# An antibody Fv against an HMA domain-containing protein

Let's begin with an aspartate. It sits on a helix of our target, an HMA domain-containing protein, and its charge stands out among the neighbouring leucines. That helix, a second one and the nearby loops form our site.

Here is the target: MTSHRYEFRIAGHLAPSTREAFEGMTVRDAPPETVVRGTVVDDAHLHGVLALIQDLGLQVVAVQRVED

And here is the starting Fv: VH: QVQLVQSGAEVKKPGSSVKVSCKASGYTFTSSFINWVRQAPGQGLEWMGRIDPKYGRTDYNGKFKGRVTITADKSTSTAYMELSSLRSEDTAVYYCARRDVYDISDYYWGQGTLVTVSS VL: DIVMTQTPLSLPVTPGEPASISCRSSKSLQYFFGSSLLYWYLQKPGQSPQLLIYQASKRASGVPDRFSGSGSGTDFTLKISRVEAEDVGVYYCAQSLQGSETFGGGTKVEIK

This is the structural model for those sequences.
Amino acid sequence: MTSHRYEFRIAGHLAPSTREAFEGMTVRDAPPETVVRGTVVDDAHLHGVLALIQDLGLQVVAVQRVED
Amino acid sequence: QVQLVQSGAEVKKPGSSVKVSCKASGYTFTSSFINWVRQAPGQGLEWMGRIDPKYGRTDYNGKFKGRVTITADKSTSTAYMELSSLRSEDTAVYYCARRDVYDISDYYWGQGTLVTVSS
Amino acid sequence: DIVMTQTPLSLPVTPGEPASISCRSSKSLQYFFGSSLLYWYLQKPGQSPQLLIYQASKRASGVPDRFSGSGSGTDFTLKISRVEAEDVGVYYCAQSLQGSETFGGGTKVEIK
């Protein structure tokens, strides 16, 4: 997998402490969701972001590859 | 303010069961997992299991082989841990602990419940 | 299962001196780019555990800046730059992967 930009839409509002867990990514409010966006360099990175969301107990609403 | 208030100390005989309650207040009960952790006298912390009160899903430490049942009552904001077939080595302080789903810095423990198993 | 190994088990200190506690996990706790879900707790005598550090290095609210966490992957360290009398107790590291929790064996910090 080549490097691409991704958006991860997460249900709910993430507190600042939880936003910090997404190092190297931008995190913005989009009520009723939180949007995490950044460059994903390979499949392992993509799976790592998804695993983090899952292990935190958060619900993924959508995952999209995006253009700048 | 967040509070987790546990039921009082219990003295039990081997072979019986104990059910410890954990009443939550100061937050939305369904927004957090409730973990159960025990600590035998002079020993470290041992995770027993957890419940997601929103969906009723549980995960258990296999060490207990089905002796532990964790439940939650959304209407009273109370979680329960029941340990059956008690042995003397189950003598411990039992804690409930809350981890917030949306704020990973928000991790709070109840006051603990001493369960003593003796003949 | 993930095994968490803490050293030392006992750490007698003189007030004002630094303290360092090590925690090693049997599997990487890192998701990506240093994101490691590793927690440190302090259990003061007669009290319930209280959160000190989350995400390996972030101090919980109200925790003094003399406490610092570091490390990633499998190796983590908690440092107390100048131990005070109120810092005595048992320190635990913990991980929370895949719906389970695993605690280290604990490190008892006491004044000598």

Numbering runs sequentially along each chain, with no antibody scheme. Binder residues are labelled heavy or light, and all others are the target's, including our aspartate, D55. Every structure, and every gain, loss or tie, is computed rather than measured. Each trial edits the best design so far, which I'll call the incumbent.

## D55 and the heavy CDR3 loop

Our first trial is light L97S, in CDR3, where the leucine only grazes D55. The variant complex is predicted to be tighter than the incumbent's, so we keep the edit. The serine also just grazes D55. Light L37 now packs against that aspartate, but contacts disappear elsewhere, so the reason for the gain is unclear.

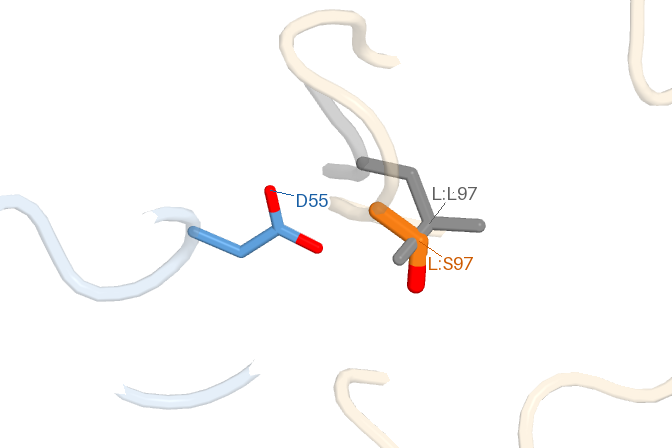
Light L97S beside D55, with the old side chain gray, the new one orange and target residues blue, as in all the close-ups. Only one of the repeated predictions is pictured each time, with dashes for its possible hydrogen bonds; the text follows the consensus of the predictions, so the two can differ.

Next come heavy V101M and heavy S105Y. The valine packs against G57 and L58, while the serine brushes S17. Predicted binding goes down sharply. The tyrosine rests on S17, but the methionine hardly engages the target, and heavy R99 and heavy D103 lose hydrogen bonds to L56 and T18. Extra bulk may unseat the loop, though we can't say which edit is responsible.

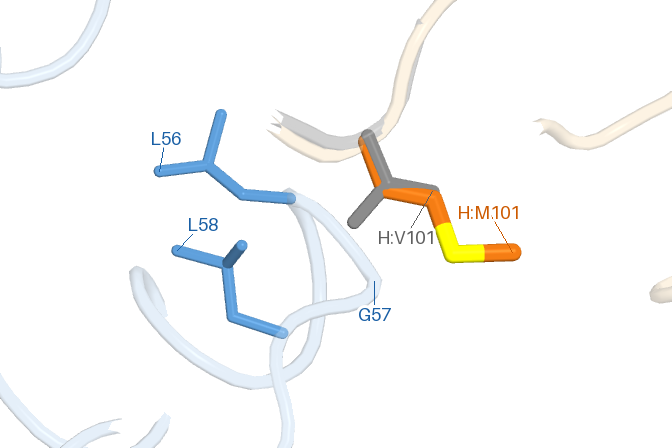
Heavy V101M with L56, G57 and L58.

Now heavy Y102N. This tyrosine lies against G12, H13 and L58, and its backbone hydrogen-bonds to A15 and T18. Relative to the incumbent, the variant is predicted to bind worse. Asparagine keeps those backbone bonds but packs only on H13, and heavy D103 loses its bond to T18. It seems too small to cover the ring's patch.

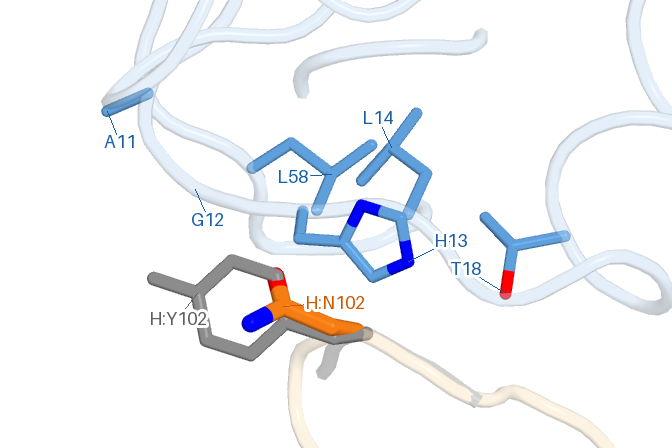
Heavy Y102N among G12, H13, T18 and L58.

## The CDR1 loops and their neighbours

We turn to heavy F33W with light F33Y. The heavy phenylalanine touches G57, the light one V41 and H45. After these edits, the target is expected to be bound better than by the incumbent, and both carry forward. Tryptophan still meets G57, and tyrosine keeps only H45. No new contact explains the gain, and neither edit can claim it alone.

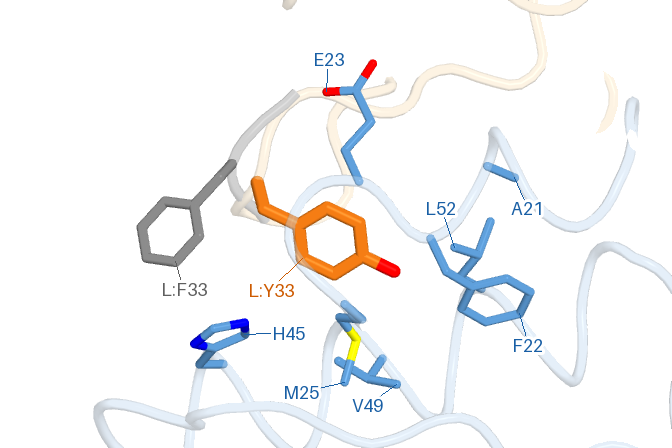
Light F33Y near A21, E23, H45 and L52.

The next trial combines heavy Y102H, heavy S105T, light G34I and light S35N. Heavy Y102 covers its patch by G12, heavy S105 brushes S17, light G34 brushes E23, and light S35 hydrogen-bonds to the A21 backbone. The model says the interface is greatly weakened. The pose shifts: isoleucine finds A21, V49 and L52, but histidine merely skims R19, threonine has no lasting contact, and asparagine only skims E23. The new packing apparently cannot repay a displaced heavy CDR3.

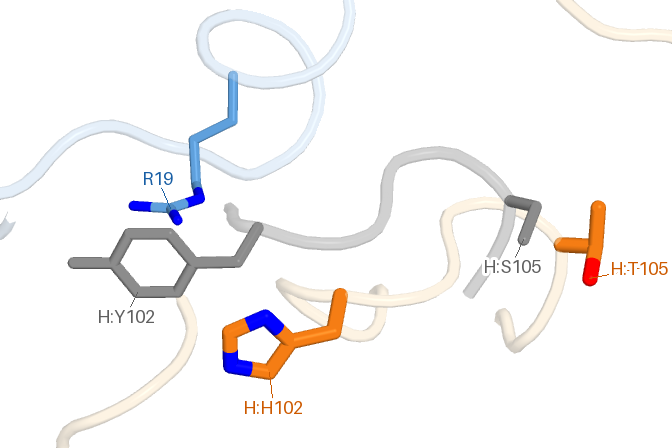
Heavy Y102H and heavy S105T with R19, the old binder laid onto the new pose.

Light S36N changes a CDR1 serine with no lasting target contact. The predicted outcome is a loss of affinity. Asparagine has no lasting contact either, so the interface offers no explanation; the loop's own shape may matter.

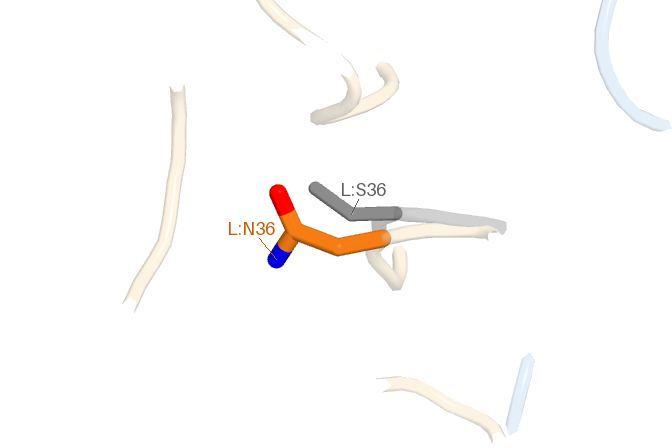
Light S36N, with no target residue close enough to draw.

Now take heavy D103W with light F32L, light S35W and light S97N. The aspartate packs on A15 and hydrogen-bonds to S17 and, through its backbone, T18. Light F32 touches H45, light S35 bonds to A21, and light S97 grazes D55. This complex is predicted to be far looser than the incumbent's. No reliable pose emerges, so I can only suggest that tryptophans crowd places that held small polar residues.

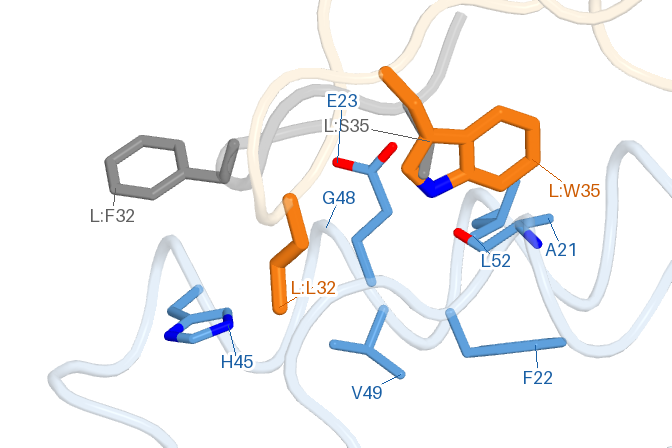
Light F32L and light S35W near A21, H45 and L52, the variant laid onto the earlier design's pose.

## Around A15, T18 and L58

We try heavy Y102N again on the current incumbent, where the ring still covers G12, H13 and L58. Predicted binding goes down, this time steeply. Asparagine touches H13 and L14 and keeps its backbone bonds, while heavy V101 lets go of G57. Lost ring packing remains the likely cause, though the larger penalty is unexplained.

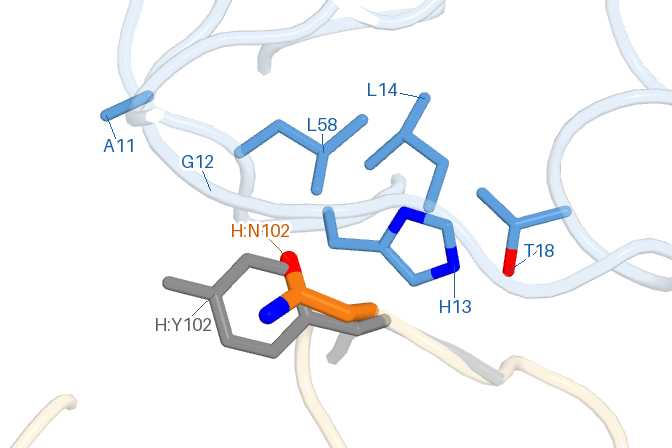
Heavy Y102N with G12, H13, L14 and L58.

Then heavy Y102N, at that same ring, is paired with light S96T, at a serine that grazes D55. Against the incumbent, this variant is expected to bind much worse. Asparagine packs only on H13, threonine loses touch with the target, and heavy W33 and heavy R99 release G57 and L56. Since heavy Y102N alone does similar harm, we needn't blame the threonine.

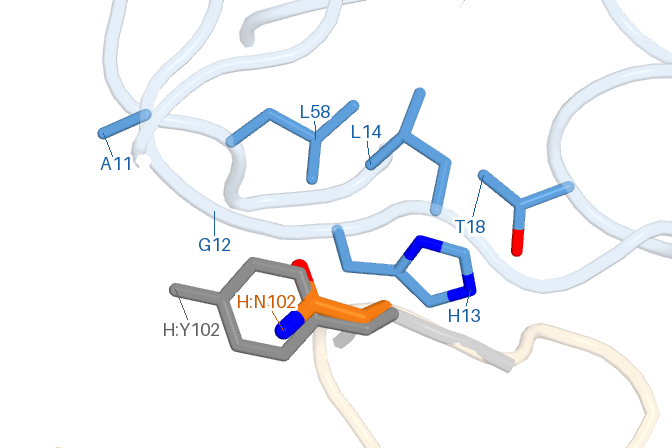
Heavy Y102N near G12, H13, T18 and L58.

## The polar contacts at S17 and D55

Here we have heavy D103T, light Y31R, light L37M and light K58L. Heavy D103 bonds to S17 and T18. Light Y31 packs on A51, L52 and D55 and hydrogen-bonds to D55, light L37 lies against L52, D55 and L56, and light K58 skims E20. With these edits, the target is expected to be bound far worse. The model cannot place the binder with confidence. Arginine might seem a natural partner for D55, but disturbing both chains' footholds together may cost too much.

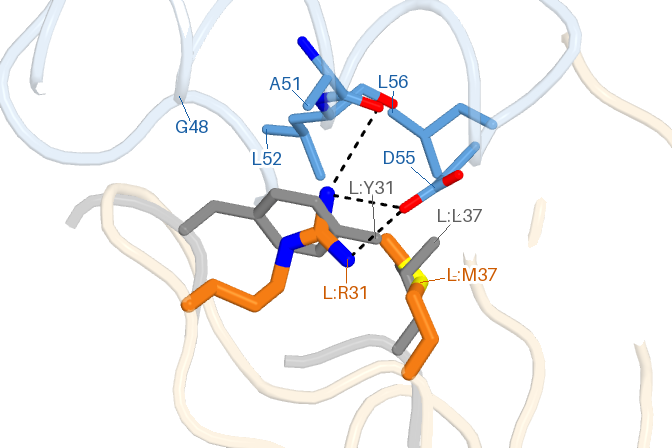
Light Y31R and light L37M with A51, L52, D55 and L56.

Heavy D103E lengthens the residue that meets A15, S17 and T18 by one methylene. The model says this weakens the interface. Glutamate keeps A15 and the bond to S17, but the backbone bond to T18 goes, and heavy Y102 leaves H13. The charge is unchanged, so length probably matters here.

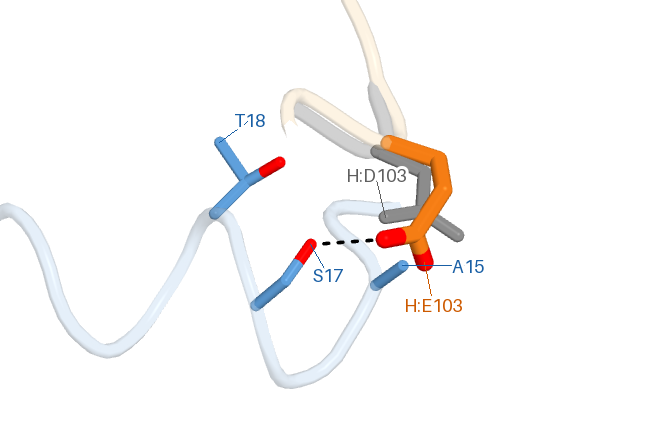
Heavy D103E with A15, S17 and T18.

Next are heavy Y102D and light L37H, replacing the ring on G12, H13 and L58 and the leucine on L52, D55 and L56. The prediction is a large loss of affinity, and there is no trustworthy pose to inspect. Both edits bring polar groups to leucine surfaces, which plausibly costs packing and hydration.

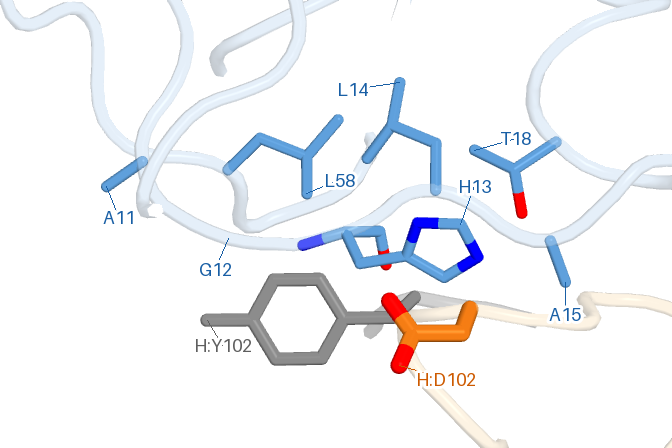
Heavy Y102D near G12, H13 and L58, the variant laid onto the earlier design's pose.

## The edge from E20 to E23

This trial makes light Y33N, light S35V, light Q55M and light S96T. The tyrosine rests on H45, light S35 bonds to the A21 backbone, the glutamine bonds to the E20 backbone and touches A21, and light S96 grazes D55. The complex is predicted to be tighter than the incumbent's, and all four edits stay.

Asparagine now hydrogen-bonds to the backbone of A21 and E23 and packs on E23. Valine covers A21, methionine covers E20 and A21, and threonine still only grazes D55. Light F32 gains M25, although heavy R99 loses its bond to L56. Nonpolar cover around A21, with asparagine satisfying the backbone, is a plausible reason, but the edits arrive together.

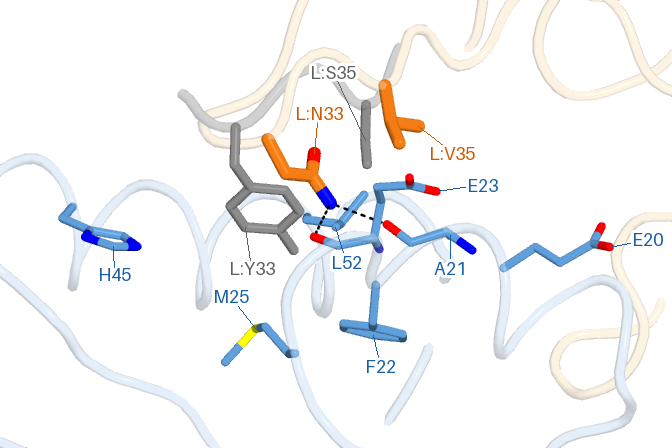
Light Y33N and light S35V with E20, A21, E23 and H45.

Light N33F restores the starting residue in place of that asparagine on A21 and E23. Predicted binding goes down. Phenylalanine packs on H45, V49 and L52 instead, while light F32 loses M25, G48 and V49. The rings seem to compete for one surface, and the backbone bonds are gone, which supports asparagine in this setting.

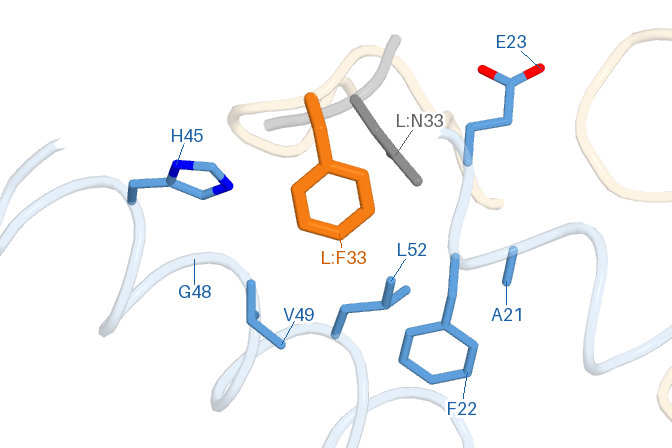
Light N33F near A21, E23, H45, V49 and L52.

## Across the site, from S17 to L52

Now heavy Y102F with heavy I104P. The tyrosine occupies its usual patch, and the isoleucine packs on S17, T18 and L56 while its backbone bonds to S17 and T18. Relative to the incumbent, this variant is predicted to bind worse. Phenylalanine covers A11, G12 and L58 and keeps its backbone bonds, but proline retains only packing on T18. Lacking an amide hydrogen, proline is the likelier culprit, though it isn't tested alone.

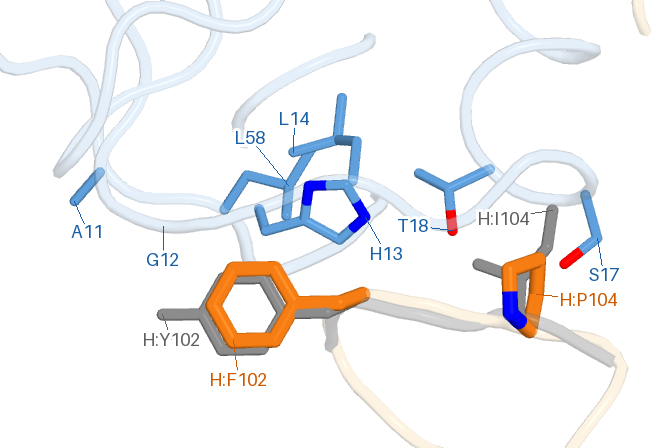
Heavy Y102F and heavy I104P with A11, G12, S17, T18 and L58.

Heavy S105A and light E101Q change a serine that brushes S17 and a glutamate with no lasting contact. The target is expected to be bound about as well as before, so the incumbent stays. Both positions remain peripheral, which may explain the tie, even though heavy R99 regains L56.

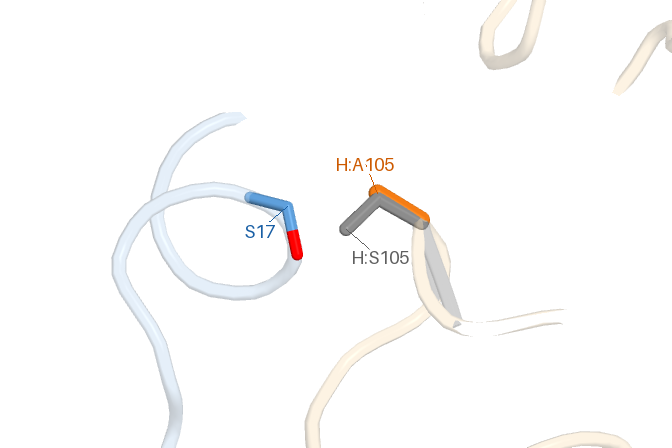
Heavy S105A beside S17.

Consider light Y31D, light N33S, light Y54F and light S97T. Light Y31 packs on L52 and D55 and bonds to D55, light N33 holds A21 and E23, light Y54 touches S17, and light S97 grazes D55. The model says the interface becomes much weaker. Aspartate hardly reaches L52, and serine hardly reaches A21, while phenylalanine and threonine behave like their predecessors. Heavy CDR3 loses backbone bonds to S17 and T18, despite a new salt bridge between light K58 and E20. Shorter side chains and a negative charge near D55 may both contribute.

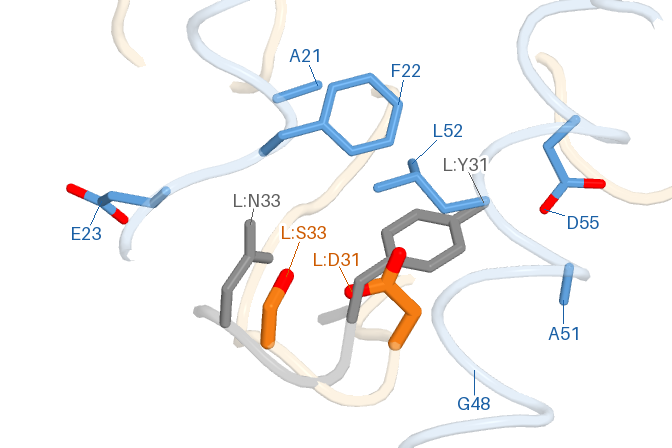
Light N33S and light Y31D with A21, E23, L52 and D55.

## What this target wants

The best design carries heavy F33W and light F33N, S35V, Q55M, S96T and L97S. It is predicted to bind far better than the start, with a confidently modelled interface.

Here is its sequence: VH: QVQLVQSGAEVKKPGSSVKVSCKASGYTFTSSWINWVRQAPGQGLEWMGRIDPKYGRTDYNGKFKGRVTITADKSTSTAYMELSSLRSEDTAVYYCARRDVYDISDYYWGQGTLVTVSS VL: DIVMTQTPLSLPVTPGEPASISCRSSKSLQYFNGVSLLYWYLQKPGQSPQLLIYMASKRASGVPDRFSGSGSGTDFTLKISRVEAEDVGVYYCAQTSQGSETFGGGTKVEIK

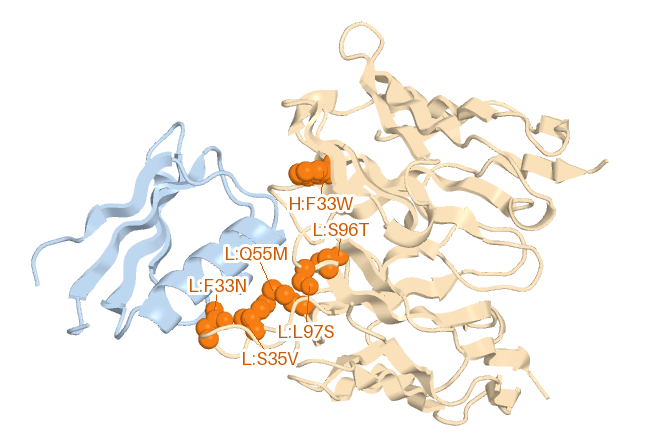
The final complex, with the target pale blue, the binder pale orange and the side chains that differ from the start as orange spheres.

The predictions favor a heavy CDR3 whose backbone fits closely against A15, S17 and T18. That means an aromatic ring at heavy 102 and the short aspartate at heavy 103, with weaker evidence for keeping heavy V101 and heavy I104.

On the light chain, they favor light Y31 against D55, light F32 across H45, V49 and L52, and light L37 on the target's leucines, though these are only edited in combinations. Beside them, they prefer asparagine at light 33 for the backbone of A21 and E23, together with nonpolar residues at light 35 and light 55 over A21.

They disfavor small polar replacements for heavy Y102, a longer acid at heavy 103 and a competing ring at light 33. More tentatively, they warn against proline at heavy 104, added bulk along heavy CDR3 and a charge at light 31.